Designing a minibinder against Mini-ribonuclease 3

The target is Mini-ribonuclease 3 from Bacillus cereus.

Target sequence: MIDAKQLNSLALAYMGDAVYEQYIRYHLLQKGKVRPNQLHRLGTSFVSAKAQAKVVYHLLETAFLTEEEEAVLRRGRNANSGTVPKNTDVQTYRHSTAFEALIGYHHLLNNRERLDEIVYKAIAVLEEQEGGTSS

Starting binder sequence: QDDDDNEYKPYYLDKKDKNGKLIAQVEIVQHGNKFLLLDPMFYSKYDKNGEIKGFFYIEDYPDDEVSEESKKIYEEMLEIGKEYIEELKNQ

Predicted complex (target, then binder):
């Protein structure tokens, strides 16, 4: 029996990484993307730390999250131990860990509807930015 | 300013102690002409000699567990962030 409210943020992110990956893979297959190289390239555009950090910024800017969910994000950003960050790339990884912790949190609490809401919001955000004007 | 209105631009403002060690950081995110000021983050001063190393947010702790020094730094970081936002708006 797993109690998500008792798990530390790294454990939540550990599970959330896998859960989010599963959603992304399913999404790409639904869109007809089946070639392995295409799946890998497109998948990275959703699951990379940079993409996940961008989603976090959007969720915060639009007040999409509850106070409880924002606390999960803050604790996820505080999950890194042992190293003092020096630049933007480290903060990007901390935001991505926070995002994954949020996904793991809802997954392990069996909050299926909210989990879907957050993940599909993330997908929409990233597709709108990727589907904008390109060179 | 091509696609900048659709991009999230983070800015980081650090506070260091007199020895140059990072004490706190505040993050500002610009999205077009909108700005988001995130909660200040504190750096842990402990090292690997059995001391805590990491980061924390004051919001994650009961008020009576947060030192008055930390509360003062927190407010200072918010003010620094607000001032920087005003500088960005004037560019």
């Amino acid at each position: 029996m797993i109690d998500a409210k008792q798990l530390n943020s790294l454990a939540l992110a550990y599970m959330g990484d896998a859960v989010y990956e599963q959603y992304i893979r399913y999404h790409l297959l639904q869109k007809g993307k089946v070639r392995p190289n295409q799946l890998h390239r497109l998948g990275t555009s959703f699951v990379s730390a940079k993409a996940q950090a961008k989603v976090v910024y959007h969720l915060l800017e639009t007040a999409f999250l509850t106070e409880e969910e924002e606390a999960v994000l803050r604790r996820g950003r505080n999950a890194n131990s042992g190293t003092v960050p020096k630049n933007t790339d480290v903060q990007t990884y901390r935001h991505s860990t926070a995002f994954e912790a949020l996904i793991g949190y809802h997954h392990l609490l069996n909050n299926r509807e909210r989990l879907d809401e957050i993940v599909y919001k993330a997908i929409a955000v990233l597709e709108e930015q990727e589907g904008g004007t390109s060179s | 300013q091509d696609d900048d209105d659709n991009e999230y631009k983070p800015y980081y403002l650090d506070k260091k102690d007199k020895n140059g060690k990072l004490i706190a950081q505040v993050e500002i995110v610009q999205h077009g002409n909108k700005f988001l000021l995130l909660d200040p983050m504190f750096y842990s001063k402990y090292d690997k000699n059995g001391e805590i190393k990491g980061f924390f947010y004051i919001e994650d702790y009961p008020d009576d567990e947060v030192s008055e020094e930390s509360k003062k730094i927190y407010e200072e970081m918010l003010e620094i962030g607000k001032e920087y936002i005003e500088e960005l708006k004037n560019q």

Every structure and outcome here is computed rather than measured, so treat each effect on binding as a plausible guess.

1. The first round makes the swap Y84->K in the binder's second helix, and the result is slightly superior by the score. Neither the tyrosine nor the lysine keeps a steady contact with the target, so the interface does not explain the gain. The swap is carried forward.

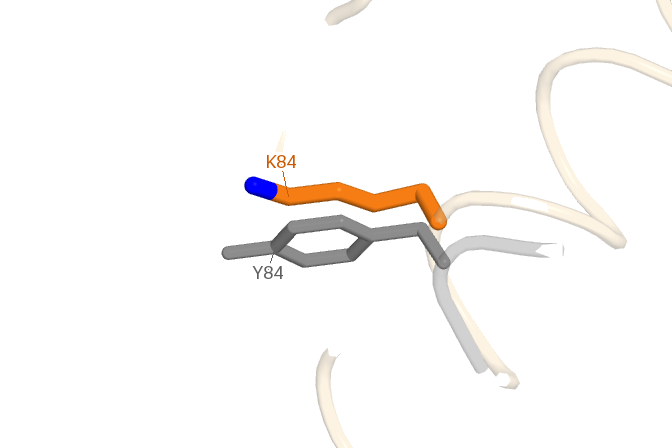
The binder's Y84->K swap, with the old side chain in gray and the new in orange; target residues, blue in the close-ups, are too distant to appear here. Dashes in these pictures mark polar contacts in a single prediction; the text follows the consensus of the predictions, so the two can differ.

2. Y12->F, in the binder's first strand, leaves the score about level. The swap removes only a hydroxyl, and either ring rests against target Q91. Elsewhere, hydrogen bonds from binder Y8 and Q25 to target H58 and Q91 disappear, while binder Y57 gains one to target R94 and binder D60 settles against target R75. The hydroxyl appears dispensable, but the swap is not kept.

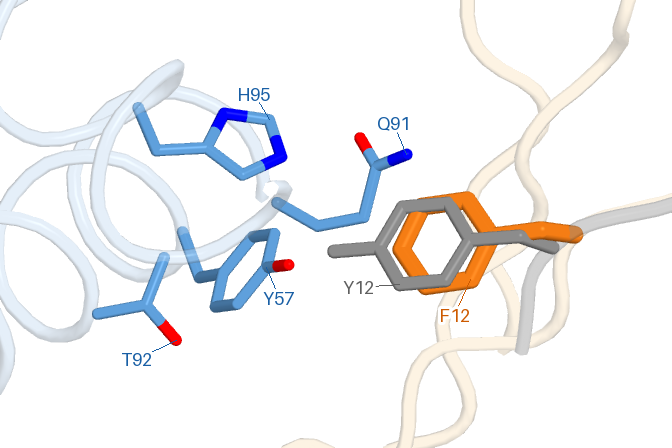
The binder's Y12->F swap, with target Y57, Q91, T92 and H95.

3. Two loop swaps, F55->H and D60->W, give a design inferior to the best design so far. Binder F55 lies against target N78, whereas the histidine hydrogen-bonds to the backbone of target A79 and touches R94. The tryptophan spreads over target R74, R75 and N78 but cannot replace the aspartate's salt bridge to R74. The binder shifts, and its D39 also loses a bridge to that arginine. Losing both charge pairs is a likely cost, though the two swaps cannot be judged separately. Both are dropped.

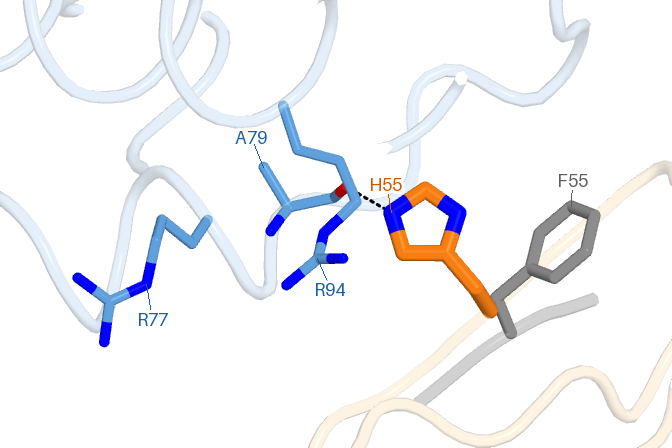
The binder's F55->H swap beside target R77, A79 and R94, with the old binder laid onto the new pose.

4. With E27->S in the second strand and Y57->R in a loop, the binder is far inferior by the score. Beforehand, binder E27 hydrogen-bonds to target Y57 and H95, and the binder's own Y57 leans on target R74. Afterward, the binder cannot be placed reliably, so there are no new contacts to read. Serine may be too short to reach the glutamate's partners, and an arginine may be repelled by target R74, R75 and R77. Neither swap is retained.

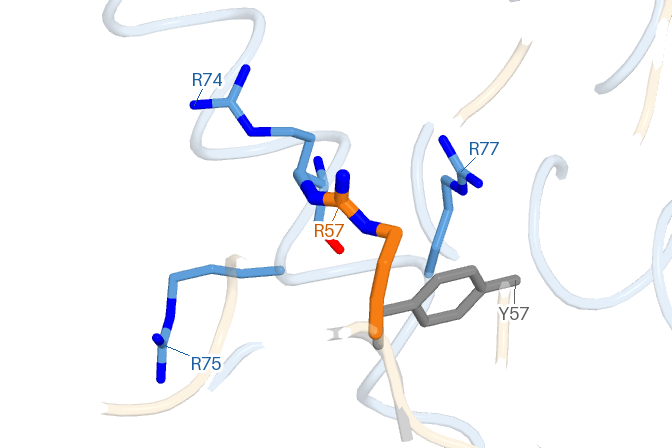
The binder's Y57->R swap near target R74, R75 and R77, with the old binder overlaid on the new pose.

5. H31->K, in the second strand, makes little difference to the score. Binder H31 both touches and hydrogen-bonds to target E61, while the lysine only grazes target E61 and Q129. Opposite charges placed near each other do not guarantee a salt bridge. The binder also moves, losing hydrogen bonds to target H58 and Q91 but gaining a backbone hydrogen bond between its K53 and target S81, which may partly compensate. The histidine stays.

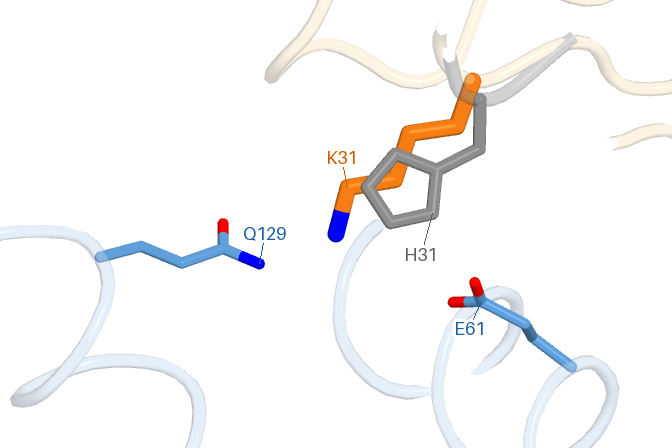
The binder's H31->K swap, with target E61 and Q129.

6. This round pairs L36->E in the third strand with D39->P in a loop, and the design is far inferior. Binder L36 originally sits against target L60 and E61, and binder D39 forms a salt bridge with target R74. The variant has no trustworthy placement. Plausibly, glutamate fits poorly beside a hydrophobic leucine and another acid, while proline removes a charge pair and restricts the backbone. Either could be responsible, and both are discarded.

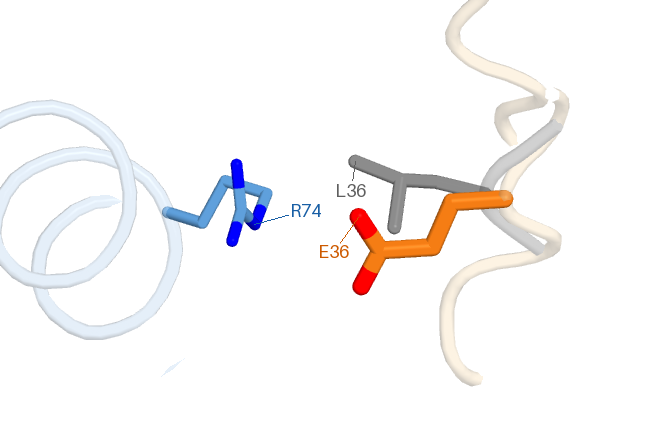
The binder's L36->E swap, with target R74 drawn and the old binder superimposed on the new pose.

7. The strand swaps Y12->H and L36->H together prove far inferior by the score. In the best design so far, binder Y12 meets target Q91 and binder L36 meets target L60 and E61; with the histidines, the predicted arrangement is too uncertain to interpret. This round and the previous one both make position 36 more polar, which suggests that it needs a hydrophobic side chain, although neither tests it alone. The pair is set aside.

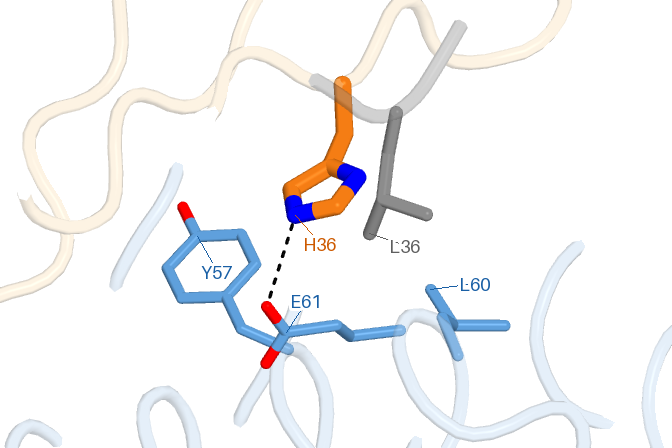
The binder's L36->H swap, with target Y57, L60 and E61.

8. H31->K returns alongside the loop swap F55->L, and the score is essentially unchanged. The lysine again gives up the hydrogen bond to target E61 and merely brushes it. Where binder F55 presses against target N78, the leucine makes a backbone hydrogen bond to it, and binder Y57 comes into contact with N78 as well. Position 55 therefore seems able to do without an aromatic ring. Neither swap is adopted.

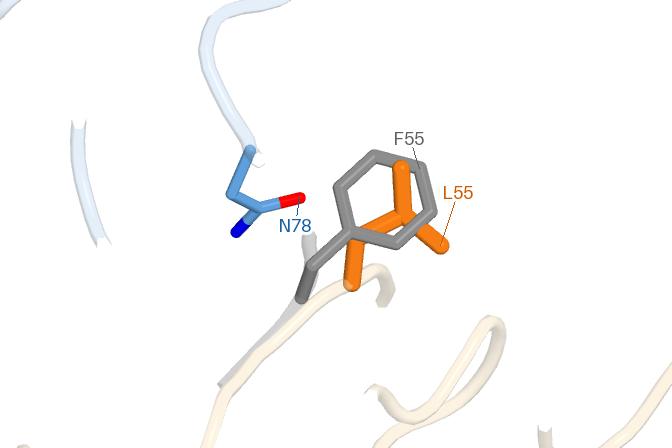
The binder's F55->L swap, with target N78.

9. Y8->H, in a loop near the binder's N-terminus, is inferior by the score. The tyrosine lies along a target helix, touching K54, Y57, H58 and E61 and hydrogen-bonding to the last two. Histidine keeps only the packing against target Y57 and the bond to E61, so the smaller ring probably covers too little surface. Binder E7 gains a salt bridge to target K54, but binder K16 ends up near the like charge of target K86. The tyrosine remains.

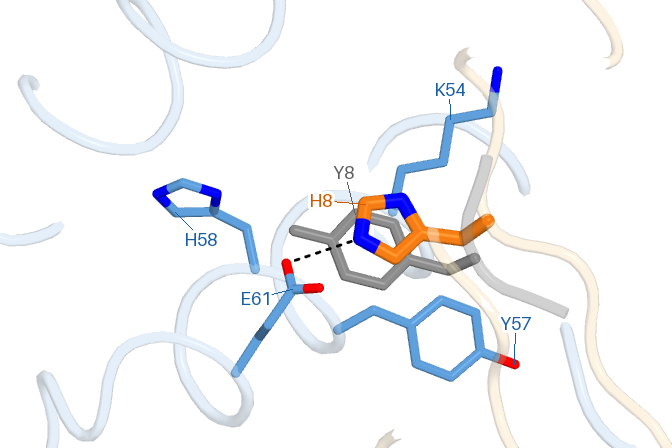
The binder's Y8->H swap, with target K54, Y57, H58 and E61.

10. Combining Y12->F with D39->E yields a slightly superior design. Binder F12 rests on target Q91 just as the tyrosine does. In the loop, binder E39 preserves the salt bridge to target R74 and adds one to R77, presumably because glutamate is longer than aspartate by one methylene group. Since Y12->F alone is neutral in round 2, the glutamate is the likelier source of this small gain. Both swaps enter the best design so far.

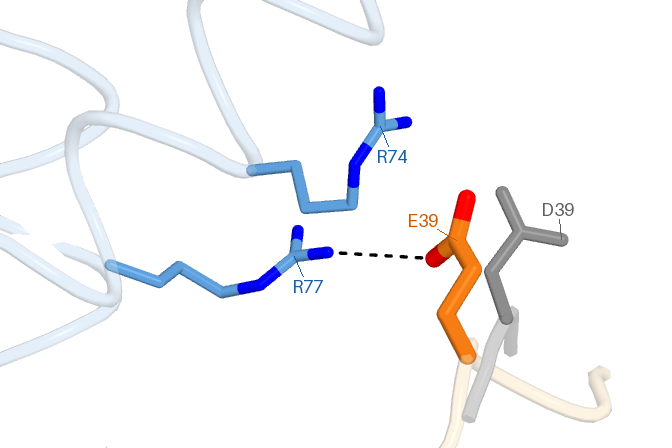
The binder's D39->E swap, with target R74 and R77.

11. L22->W in a loop and M41->D in the fourth strand come out about even with the best design so far. Binder L22 has no steady partner, whereas the tryptophan reaches target V84. Binder M41 only skims target R94, whereas the aspartate forms salt bridges with target R77 and R94 and hydrogen-bonds to N78. However, the binder repositions, and target R74 loses its bridge to binder E39 and its contact with binder E59. The gains and losses may simply cancel, and the swaps are not kept.

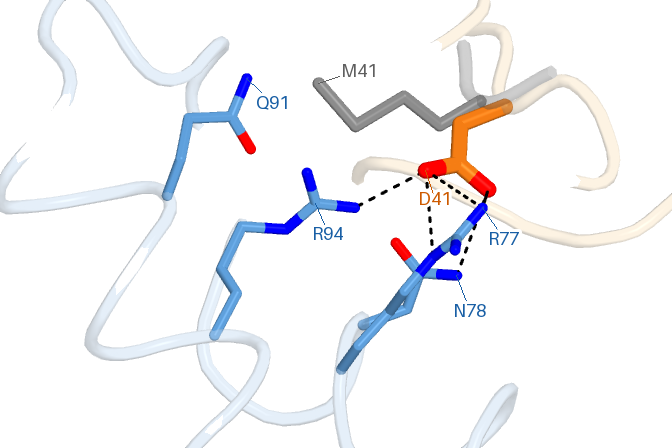
The binder's M41->D swap, with target R77, N78, Q91 and R94.

12. The score holds roughly steady when Y8->F accompanies the reversal F12->Y. Binder F8 loses the hydrogen bonds to target H58 and E61 and the contact with K54, but still covers target Y57, H58 and E61. Binder position 12 touches target Q91 either way. Set beside round 9, this suggests that broad ring packing matters more at position 8 than hydrogen bonding. The binder keeps Y8 and F12.

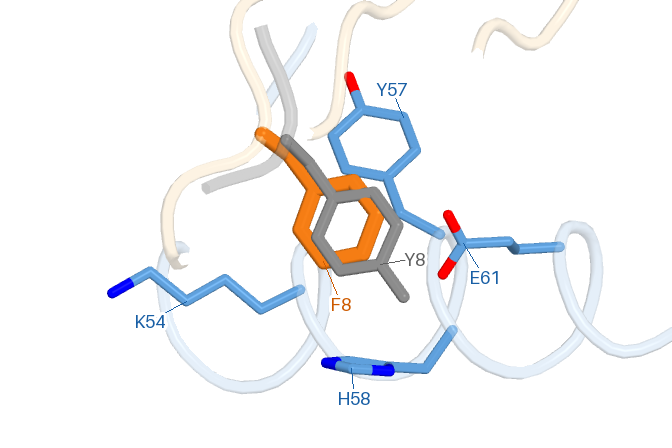
The binder's Y8->F swap, with target K54, Y57, H58 and E61.

13. K34->Q, in the third strand, is neither superior nor inferior to any clear degree. Both side chains make only glancing contact with target E61, so removing the positive charge breaks no steady salt bridge, which may explain the indifference. The lysine stays.

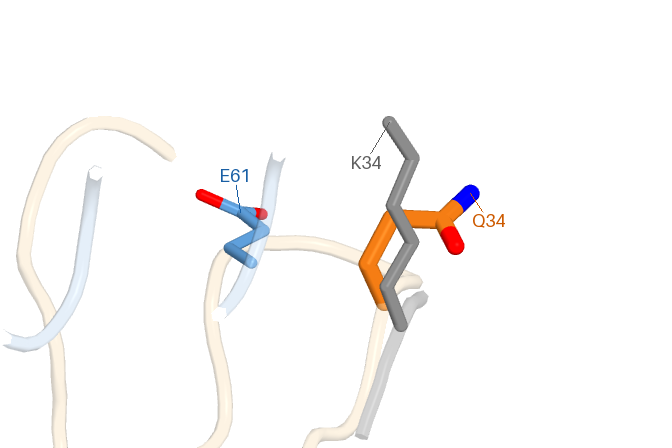
The binder's K34->Q swap, with target E61.

14. P10->A in the first strand and Y74->L in the second helix produce an inferior design. Binder position 10 scarcely reaches target Y57 before or after, and binder position 74 has no lasting target contact, so direct contacts do not explain the drop. The pose changes, however, costing binder E39 its salt bridge to target R74 and binder Y57 its hydrogen bond to target R77. An indirect effect through the binder's own shape is possible. Neither swap goes forward.

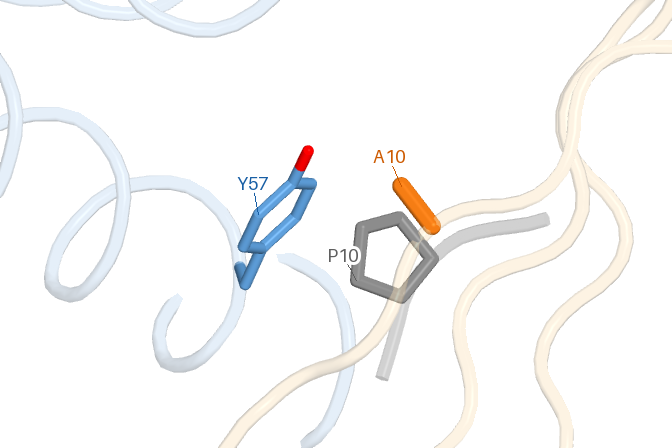
The binder's P10->A swap, with target Y57.

15. L36->W in the third strand, together with the loop swap D60->E, is superior by the score. The tryptophan keeps the leucine's contacts with target L60 and E61 and extends to target Y57. Binder E60 retains the aspartate's salt bridges to target R74 and R75 and also lies against R75. As the binder shifts, its P10, F12 and Q25 gain contacts with target T88, N87 and the P85 backbone, while its E27 loses the hydrogen bond to target H95. Larger side chains that preserve existing interactions seem to help, though neither swap can be credited alone. Both are kept.

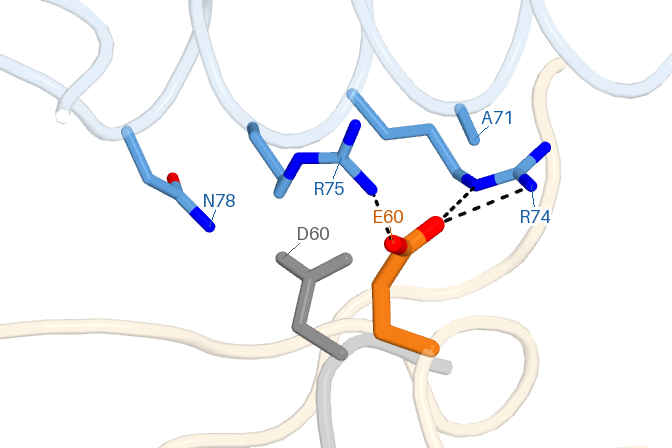
The binder's D60->E swap, with target A71, R74, R75 and N78.

The best design overall comes from round 15 and carries Y12->F, L36->W, D39->E, D60->E and Y84->K. It is far superior to the start by the score, and its interface is predicted with moderate confidence.

Final binder sequence: QDDDDNEYKPYFLDKKDKNGKLIAQVEIVQHGNKFWLLEPMFYSKYDKNGEIKGFFYIEEYPDDEVSEESKKIYEEMLEIGKEKIEELKNQ

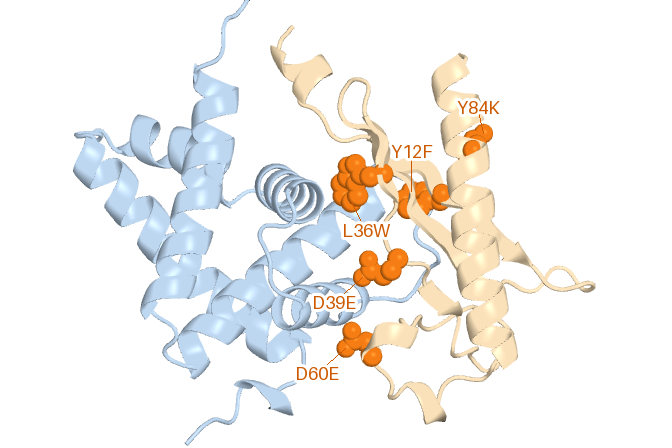
The whole final complex, with the target in pale blue, the binder in pale orange and the side chains that differ from the start as orange spheres.

Against this target, the predictions favor acids facing the arginine cluster of R74, R75 and R77. Glutamates at binder positions 39 and 60 supply the salt bridges, supported by binder Y57 and E59. On the target helix bearing Y57, H58, L60 and E61, they favor broad packing: tyrosine or phenylalanine at binder position 8 and a large hydrophobic side chain at 36. Binder E27 and H31 add hydrogen bonds there, although H31 appears replaceable. Binder F12 and F55 cover the target stretch from S81 to Q91 and tolerate conservative swaps.

The predictions disfavor histidine at binder position 8. Paired swaps also argue, less directly, against glutamate or histidine at 36, removing the acids at 27, 39 or 60, and placing an arginine at 57 opposite the target's own. New contacts seem most useful when the existing salt bridges to target R74 survive.